# Editing a minibinder against a DUF1579 protein

The starting design is a 65-residue helical minibinder that lies across the strands and loops of its target, a DUF1579 domain-containing protein from unclassified Planctomycetota. All structures and binding outcomes here are predictions from modelled interfaces, not measurements.

Target sequence: MDSHMPAPGPLHQRLGALTGHWAGPEHMQPSPWSPEPQTRRGAIRGRMLDGFFVITEYEQTDDSGAVTFRGHGVYSVDPETDECLMYWFDSMGGKGGTARGGFDGNRLVFENSSPMGKHRYAYTFEDGLTVFEMAMAPEGGEWTTLMRGEYAAVD

Starting design: MKKKFKTVFDYIADMVKDMDKEELRKLLDESQPFGYQLAELIVPPLKGKYKGMTAMELARYLRSS

Folding the sequences together gives this model.
């Protein structure tokens, strides 16, 4: 028997908060060119792959029920740094992207950057409710939340 | 000596106003996972040739040859 066979750790188990079926309203920050409140609905389905990775499928729908966007996420723990990792691919194509982060209490926060500045992707896990927020900060500027989703457990 | 903007939306508009197709494609590709949100934010301030596109239509156009 191989007694040193690798096994998932506590951080892998904590990522399990992303598993299951979640759905609910999404709210976009009003802008000068879209000043009216705009909502859509999101659905997230997550499953564990051998205890190491959470695999998610995301769908966004508009008021007519039409799918407007699909995403695929993979979440894991960097074994060298103990940072949480997010890999993301979606229906806009391209090469996908990554972000790194970790837990602060019941909040899982990922960050990366682009030529526009810094970006934040934060999940808050409460009993029966998952809140997702996407924000950006220009270099040297303040954070603005641009999107918020509020998802309840389904099934 | 950084330029200040009243809102993040003004910042985004200023940043993209003079970008050509290849620059916009690269910006979206380098902004993932934020890229979809960014595409939705930049369509309205971009000038005429992108008017009326959804974020998804913009992304596909920028990747077309």
């Amino acid at each position: 028997m191989d007694s040193h066979m690798p096994a998932p750790g506590p951080l892998h188990q904590r990522l399990g908060a992303l598993t299951g079926h979640w759905a609910g309203p999404e709210h976009m920050q009003p802008s000068p060119w879209s000043p009216e409140p705009q909502t859509r609905r999101g659905a997230i389905r997550g499953r564990m792959l051998d205890g190491f990775f959470v695999i998610t499928e995301y769908e966004q729908t508009d008021d007519s029920g039409a799918v407007t966007f699909r995403g695929h996420g993979v979440y894991s723990v960097d074994p060298e740094t103990d940072e949480c990792l997010m890999y993301w691919f979606d229906s806009m194509g391209g090469k996908g992207g990554t972000a790194r982060g970790g837990f602060d209490g019941n909040r899982l926060v990922f960050e990366n950057s682009s030529p526009m500045g810094k970006h934040r992707y934060a999940y808050t896990f409460e009993d029966g409710l998952t809140v997702f927020e996407m924000a950006m900060a220009p270099e040297g500027g303040e954070w603005t939340t641009l999107m918020r989703g509020e998802y309840a457990a389904v099934d | 000596m950084k330029k200040k903007f009243k809102t993040v939306f003004d910042y985004i508009a200023d940043m993209v106003k003079d970008m050509d197709k290849e620059e916009l494609r690269k910006l979206l590709d380098e902004s993932q996972p934020f890229g979809y949100q960014l595409a939705e934010l930049i369509v309205p301030p971009l000038k005429g040739k992108y008017k009326g596109m959804t974020a998804m239509e913009l992304a596909r156009y920028l990747r077309s040859s």

The binder's third helix sets Pro33 against target Trp88, Phe34 against target Tyr121 and Met134, and Tyr36 against target Phe69. Its first helix meets target Trp33, Met116 and Met136, its second reaches target Pro115, and its fourth covers target Met92.

Every edit is to the binder. Each new design is built from, and compared with, the working design, meaning the best so far.

## Tyr11Arg + Pro33Leu + Gln37Pro + Met56Leu

Would predicted binding suffer with these edits? Yes, it would. Arg11 loses tyrosine's hold on target Met116 and Met136, and Pro37, a poor helix former, loses target Leu146. Leu56 keeps the old contacts. Leu33 shifts off target Met86, and nearby backbone hydrogen bonds to target Asn112 and Tyr121 disappear. Any of these losses could contribute.

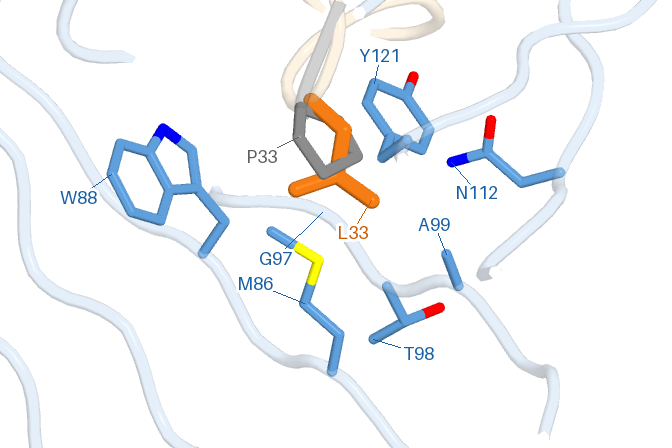
Pro33Leu near target Met86, Trp88 and Tyr121, with the old side chain gray, the new one orange and target residues blue. These views use one predicted model apiece and draw its polar contacts as dashes; the text goes by what most predictions agree on, which may be fewer bonds.

## Phe34Tyr + Tyr36Trp

What is the expected outcome of this pair? Probably diminished binding. Tyr34 gives up target His119, Met136 and Leu146, suggesting that its hydroxyl suits this largely nonpolar pocket poorly. Trp36 reaches target Met28 but lacks tyrosine's hydrogen bonds to target Arg40 and Gln60.

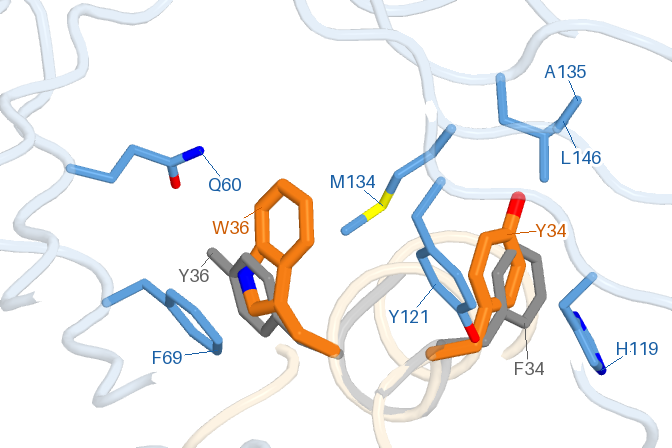
Phe34Tyr + Tyr36Trp among target Gln60, Phe69, Tyr121 and Met134.

## Val8Thr + Arg63Lys

Is predicted binding lower or higher after these edits? Much lower. In the first helix, Thr8 trades nonpolar contact with target Pro138 for a hydrogen bond to target Thr144. Lys63 still bonds to the target's Met92 backbone but leaves its Gly93. These modest changes do not readily explain so large a drop.

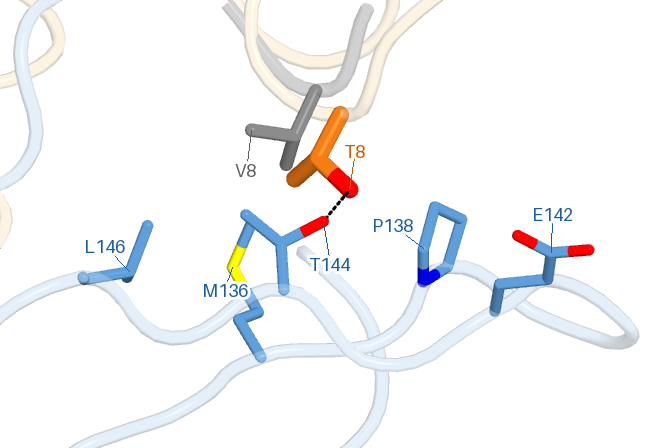
Val8Thr beside target Met136, Pro138 and Thr144.

## Met15Leu + Tyr36Trp

Does this pair help, hurt or leave predicted binding alone? It hurts. Leu15 rests on target Met116 as methionine does. Trp36 again forfeits the hydrogen bonds to target Arg40 and Gln60, making the missing tyrosine hydroxyl the likelier cause.

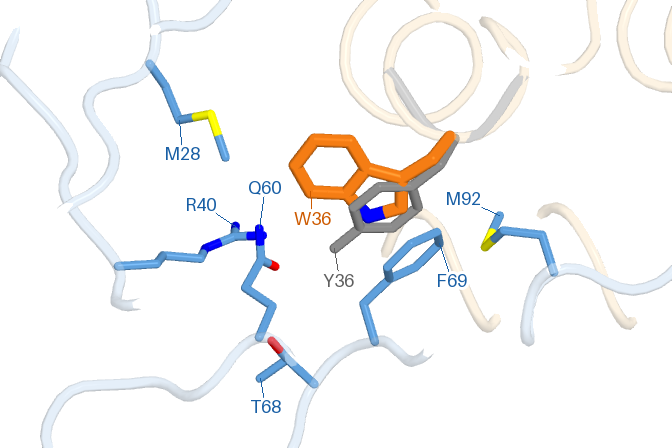
Tyr36Trp among target Met28, Arg40, Gln60 and Phe69.

## Tyr11Leu + Met15Glu

Is this variant worth pursuing? No, it is predicted to bind worse. The smaller Leu11 keeps target Met116 but no longer reaches Met136 or Pro138, while charged Glu15 finds no lasting partner. Together they probably leave this greasy patch underfilled.

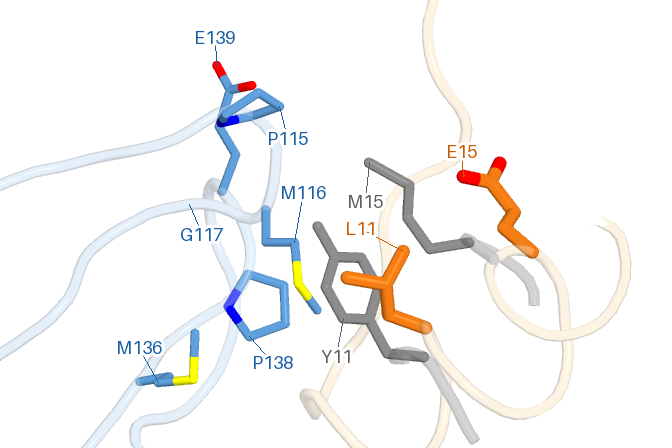
Tyr11Leu + Met15Glu near target Met116, Met136 and Pro138.

## Phe34Ser + Pro44Glu + Ala59Val + Arg60Glu

What do these edits do to predicted binding strength? It falls sharply. Ser34 hydrogen-bonds to target His119 and Tyr121 but abandons Met134, Met136 and Leu146. Glu44 and Val59 retain contact with target Trp33 and Met92 respectively, and position 60 still has no steady partner. The vacated pocket is the leading suspect.

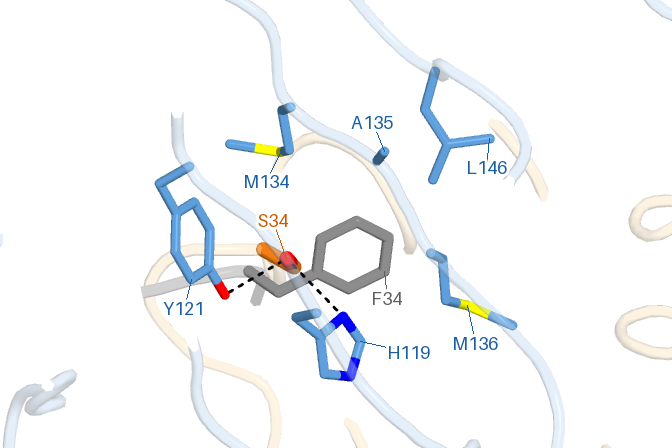
Phe34Ser among target His119, Tyr121, Met134 and Met136.

## Gly35Ala + Pro45Ala

If these edits were made, would predicted binding suffer? No, it would improve. Ala35 only grazes target Met92, and Ala45 leans on target Trp33, both much as before. Contacts do not explain the gain, though alanine favors a helix more than glycine or proline does and may steady the third helix. This becomes the working design.

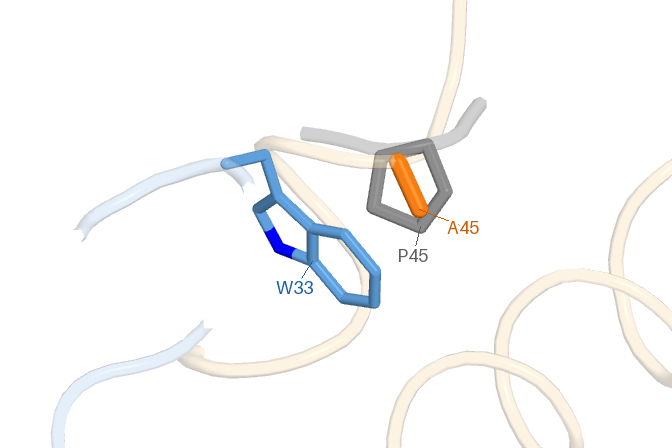
Pro45Ala beside target Trp33.

## Tyr11Phe + Ser31Thr + Gln37Leu + Glu40Lys

What outcome is expected here? Probably improved binding. Phe11 loses a hydrogen bond to the target backbone but keeps the ring against target Met116, Met136 and Pro138. Thr31 settles on target Ser114. Leu37 exchanges a hydrogen bond for wider nonpolar contact, adding target Met28 and Met147.

Lys40 bonds to target Gln38, although it replaces a salt bridge to target Arg40 with a like charge. Better nonpolar packing may outweigh that cost, but no edit can be credited alone. All four enter the working design.

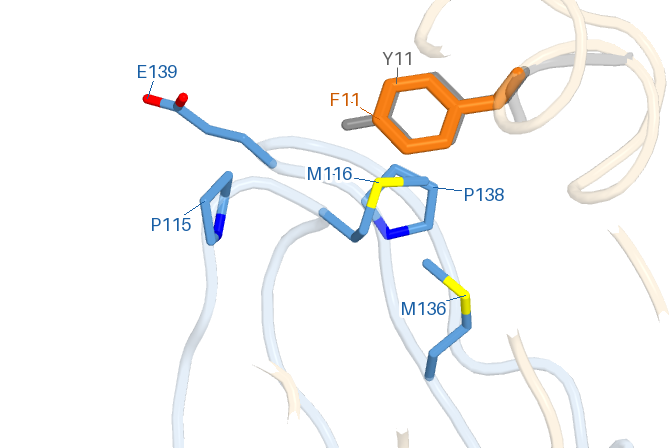
Tyr11Phe against target Met116, Met136 and Pro138.

## Leu27Ile + Pro33Phe

Is predicted binding higher or lower with this pair? Far lower. Ile27 preserves the second helix's contacts with target Pro115 and Met116. Phe33 reaches further, to target Phe132, yet the backbone of binder Gln32 loses its bond to target Asn112. Proline may be shaping the turn into the third helix.

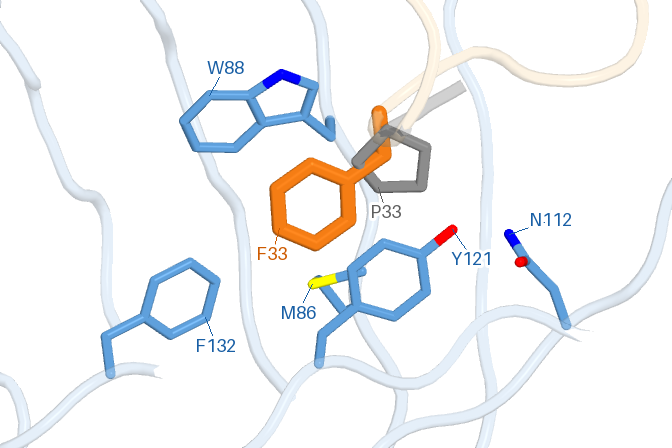
Pro33Phe among target Trp88, Asn112, Tyr121 and Phe132.

## Phe11Val + Met15Arg + Glu30Phe + Tyr36His

Are these edits expected to help, hurt or be neutral? They hurt badly. Val11 falls short of target Met136, Arg15 leaves target Met116, and His36 loses target Gln60. Phe30 gains contact with target Lys95, which apparently cannot offset the thinner packing and the lost hydrogen bond.

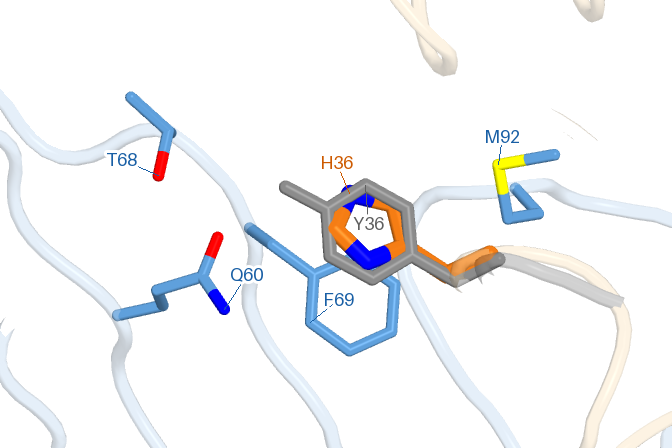
Tyr36His near target Gln60, Phe69 and Met92.

## Leu27Phe + Ala59Ser

Is this pair worth pursuing for binding? No, the prediction is weaker. Phe27 meets the same target Pro115 and Met116 as leucine. Ser59 adds a hydrogen bond to the target's Met92 backbone, while binder Arg60 loses one to target Ser91. The contacts offer no clear explanation.

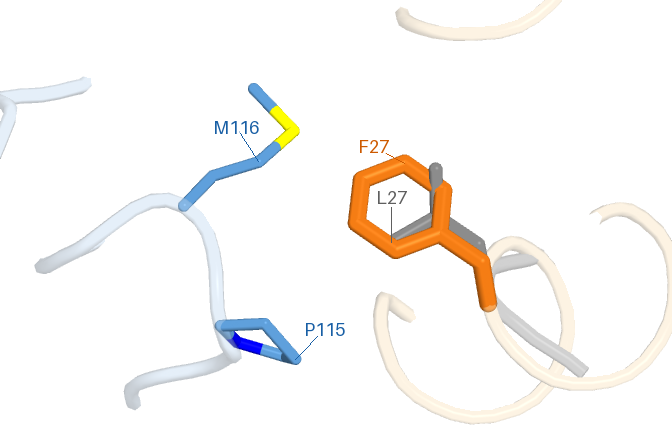
Leu27Phe beside target Pro115 and Met116.

## Leu37Ile + Pro44Lys

How do these edits affect predicted binding strength? It is essentially unaffected. Ile37, similar to leucine in size and greasiness, covers the same target Met28, Met134, Leu146 and Met147. Lys44 stays on target Trp33 and adds a hydrogen bond to target Ser34. Neither edit is carried forward.

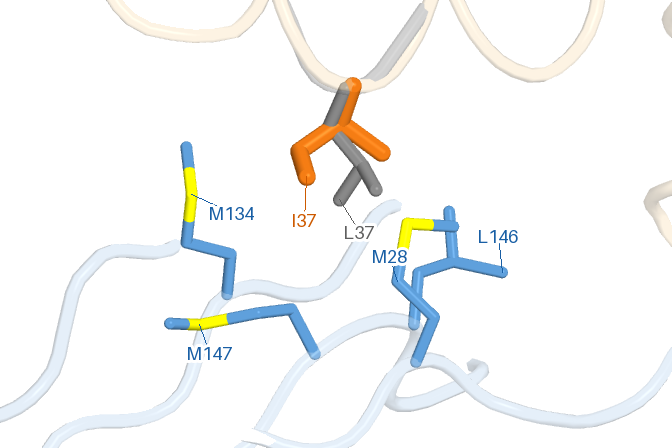
Leu37Ile among target Met28, Met134, Leu146 and Met147.

## Phe9Val + Gln32Leu

Would these edits weaken predicted binding? Yes, severely. Val9 still touches the target's Trp33 loop but cannot span to its Gln29 and Leu146. Leu32, in the loop before the third helix, cannot make glutamine's side-chain hydrogen bond to target Asp90. Either loss could matter.

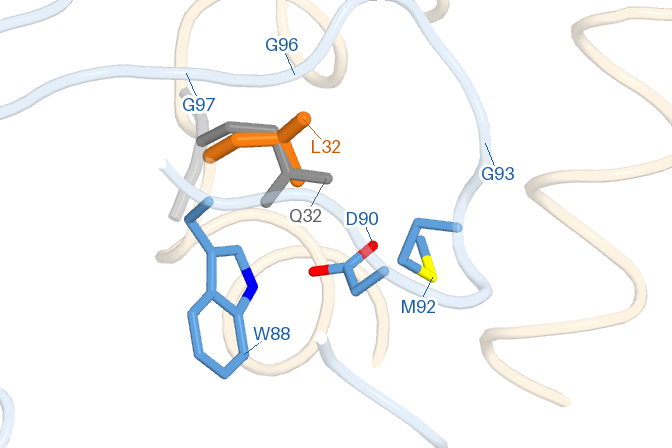
Gln32Leu near target Trp88, Asp90 and Gly96.

## Pro33Gly + Phe34Trp + Leu38Phe + Arg63Ile

What is the expected result of this set? Probably much weaker binding. Gly33 all but vacates proline's place on target Trp88, and the bond from binder Gln32 to target Asn112 disappears. Bulky Trp34 moves toward target Tyr58 and Phe132, leaving His119, Met136 and Leu146. Phe38 stays on target Met116, while Ile63 loses the bond to the target's Met92 backbone. The central contacts appear to be displaced.

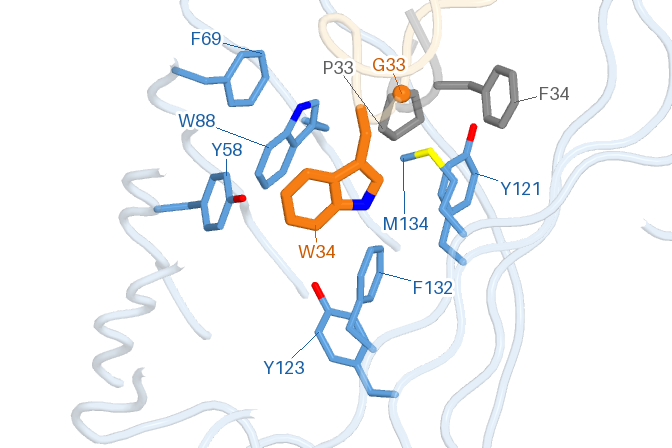
Phe34Trp + Pro33Gly among target Tyr58, Trp88, Tyr121 and Phe132.

## Phe11Trp + Gln32Lys + Pro33His + Met56Val

Does predicted binding end up lower or higher? Much lower. Trp11 keeps phenylalanine's partners, but the shorter Val56 slips from target Ser91 and Met92. Lys32 loses the hydrogen bonds to target Asp90 and Asn112. His33 makes its own bond to target Asn112, apparently too little to compensate.

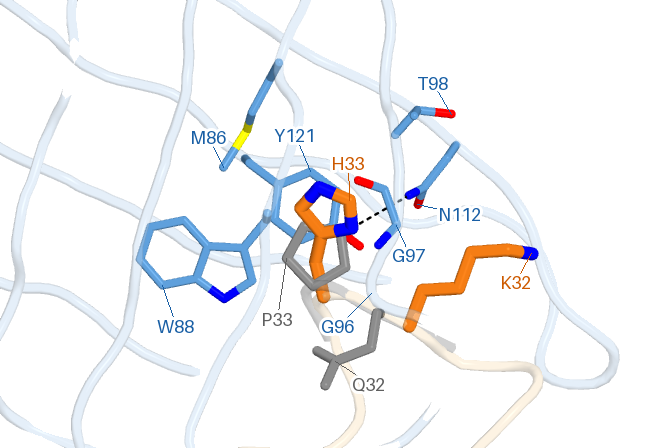
Pro33His + Gln32Lys near target Trp88, Gly97 and Asn112.

## Asp29Gln + Glu30Met + Pro33His + Arg63Met

Do these edits help, hurt or make no difference to predicted binding? They hurt considerably. Gln29 remains peripheral, and Met30 gains target Ser114 and Pro115. His33 keeps proline's neighbors, but binder Gln32 again loses target Asn112, and binder Tyr36 no longer bonds to target Gln60. Met63 cannot supply arginine's bond to the target's Met92 backbone. These polar losses may outweigh the added packing.

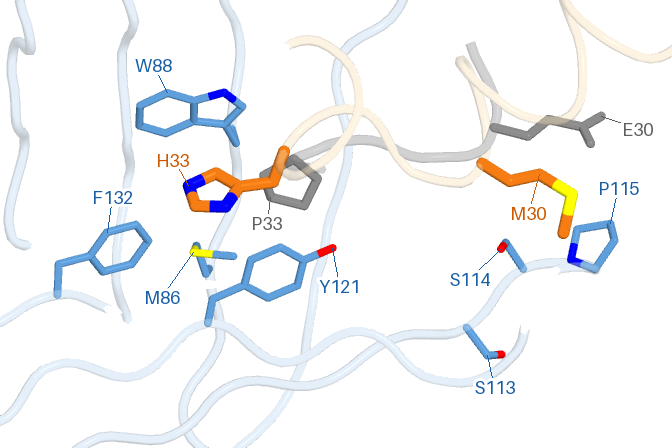
Pro33His + Glu30Met near target Trp88, Ser114, Pro115 and Tyr121.

## Asp10Ser + Ala35Gln

Does this variant merit pursuing? No, it is expected to bind worse. Ser10, like aspartate, only brushes target Trp33. Gln35 hydrogen-bonds to target Asp90 and Gly93, but binder Gln32 loses Asp90 and binder Arg63 loses Gly93. The longer side chain may simply compete for partners already in use.

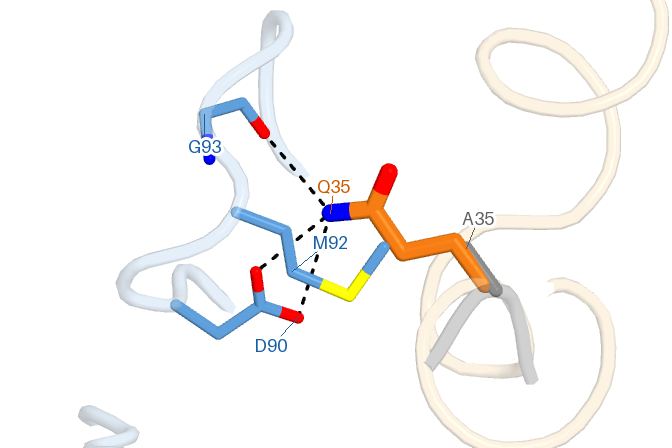
Ala35Gln beside target Asp90, Met92 and Gly93.

## Met15Tyr + Pro44Glu

What is this pair's impact on predicted binding strength? It increases. Tyr15 spreads its ring over target Pro115 as well as Met116. Glu44 keeps target Trp33 and hydrogen-bonds to target Ser31 and Gln38, while binder Lys47 bonds to the target's Trp33 backbone. Glu44 lacks these bonds in the Phe34Ser design, so any benefit may depend on context. Both edits join the working design.

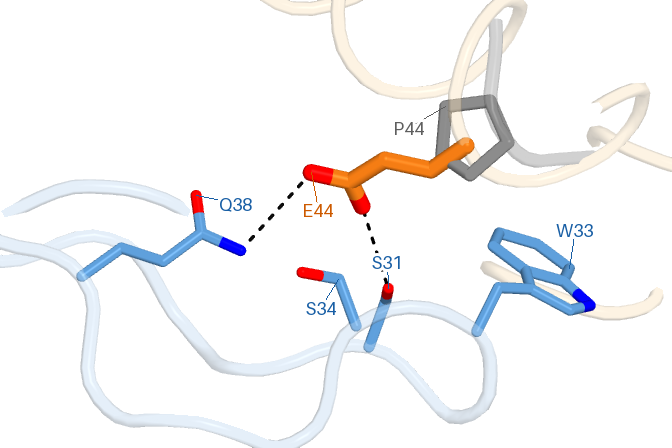
Pro44Glu among target Ser31, Trp33, Ser34 and Gln38.

## Phe34Tyr + Leu38Tyr

With these edits, would predicted binding suffer? Yes, greatly. Tyr34 bonds to the target's Met136 backbone, and Tyr38 adds a bond to target His119 while staying on Met116. However, Tyr34 leaves target Leu146, binder Ile12 leaves target Met136, and binder Gln32 loses target Asn112. Accommodating the hydroxyls probably disturbs the surrounding fit.

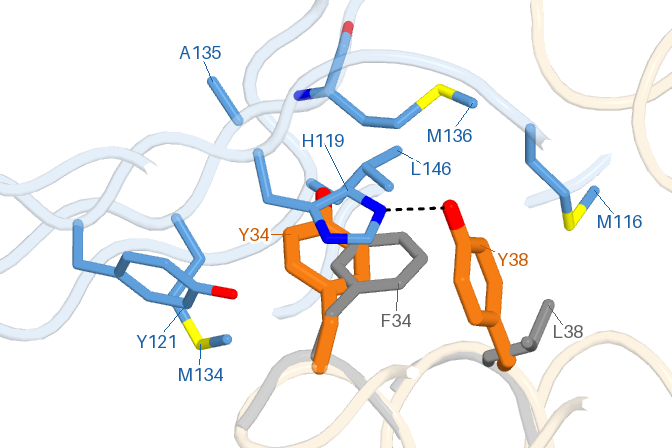
Phe34Tyr + Leu38Tyr among target Met116, His119, Met136 and Leu146.

## The best design

The best design is the one that adds Met15Tyr + Pro44Glu to the earlier Gly35Ala + Pro45Ala and Tyr11Phe + Ser31Thr + Gln37Leu + Glu40Lys. It is predicted to bind far better than the start, with a confidently modelled interface.

Final design: MKKKFKTVFDFIADYVKDMDKEELRKLLDETQPFAYLLAKLIVEALKGKYKGMTAMELARYLRSS

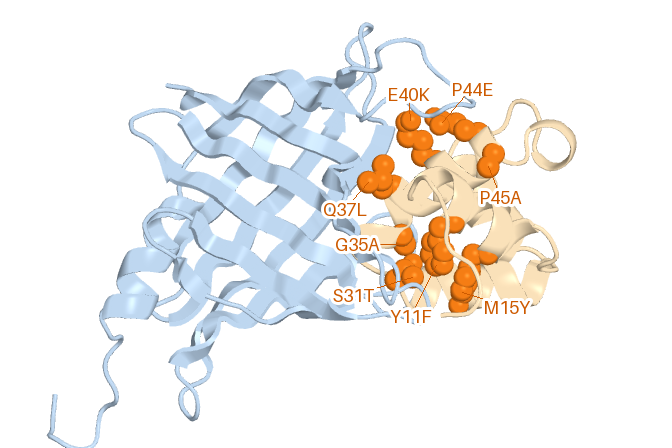
The final complex, with the target pale blue, the binder pale orange and side chains that differ from the start as orange spheres.

## What this target wants

Because the edits come in groups, preferences at single positions are inferences. At the center, the predictions favor binder Pro33 on target Trp88 and Phe34 in the pocket lined by target Tyr121, Met134 and Met136. Every design replacing either fares worse. They also favor Gln32 for hydrogen bonds to target Asp90 and Asn112, and Tyr36 for a ring on target Phe69 and a hydroxyl at target Gln60.

Around this core, the predictions favor nonpolar Val8 and Leu38, leucine or isoleucine at 37, and aromatic rings at 9, 11 and 15 covering the target's Trp33 loop and Met116 patch. Alanine suits binder positions 35 and 45, Glu44 can engage the target's polar rim, and Met56 and Arg63 hold the target's Met92 loop.

The predictions argue against shrinking the aromatic anchors, putting charge at 11 or 15, and crowding the center with larger side chains. A new hydrogen bond appears to be a poor trade when it costs packing or takes a neighbor's partner.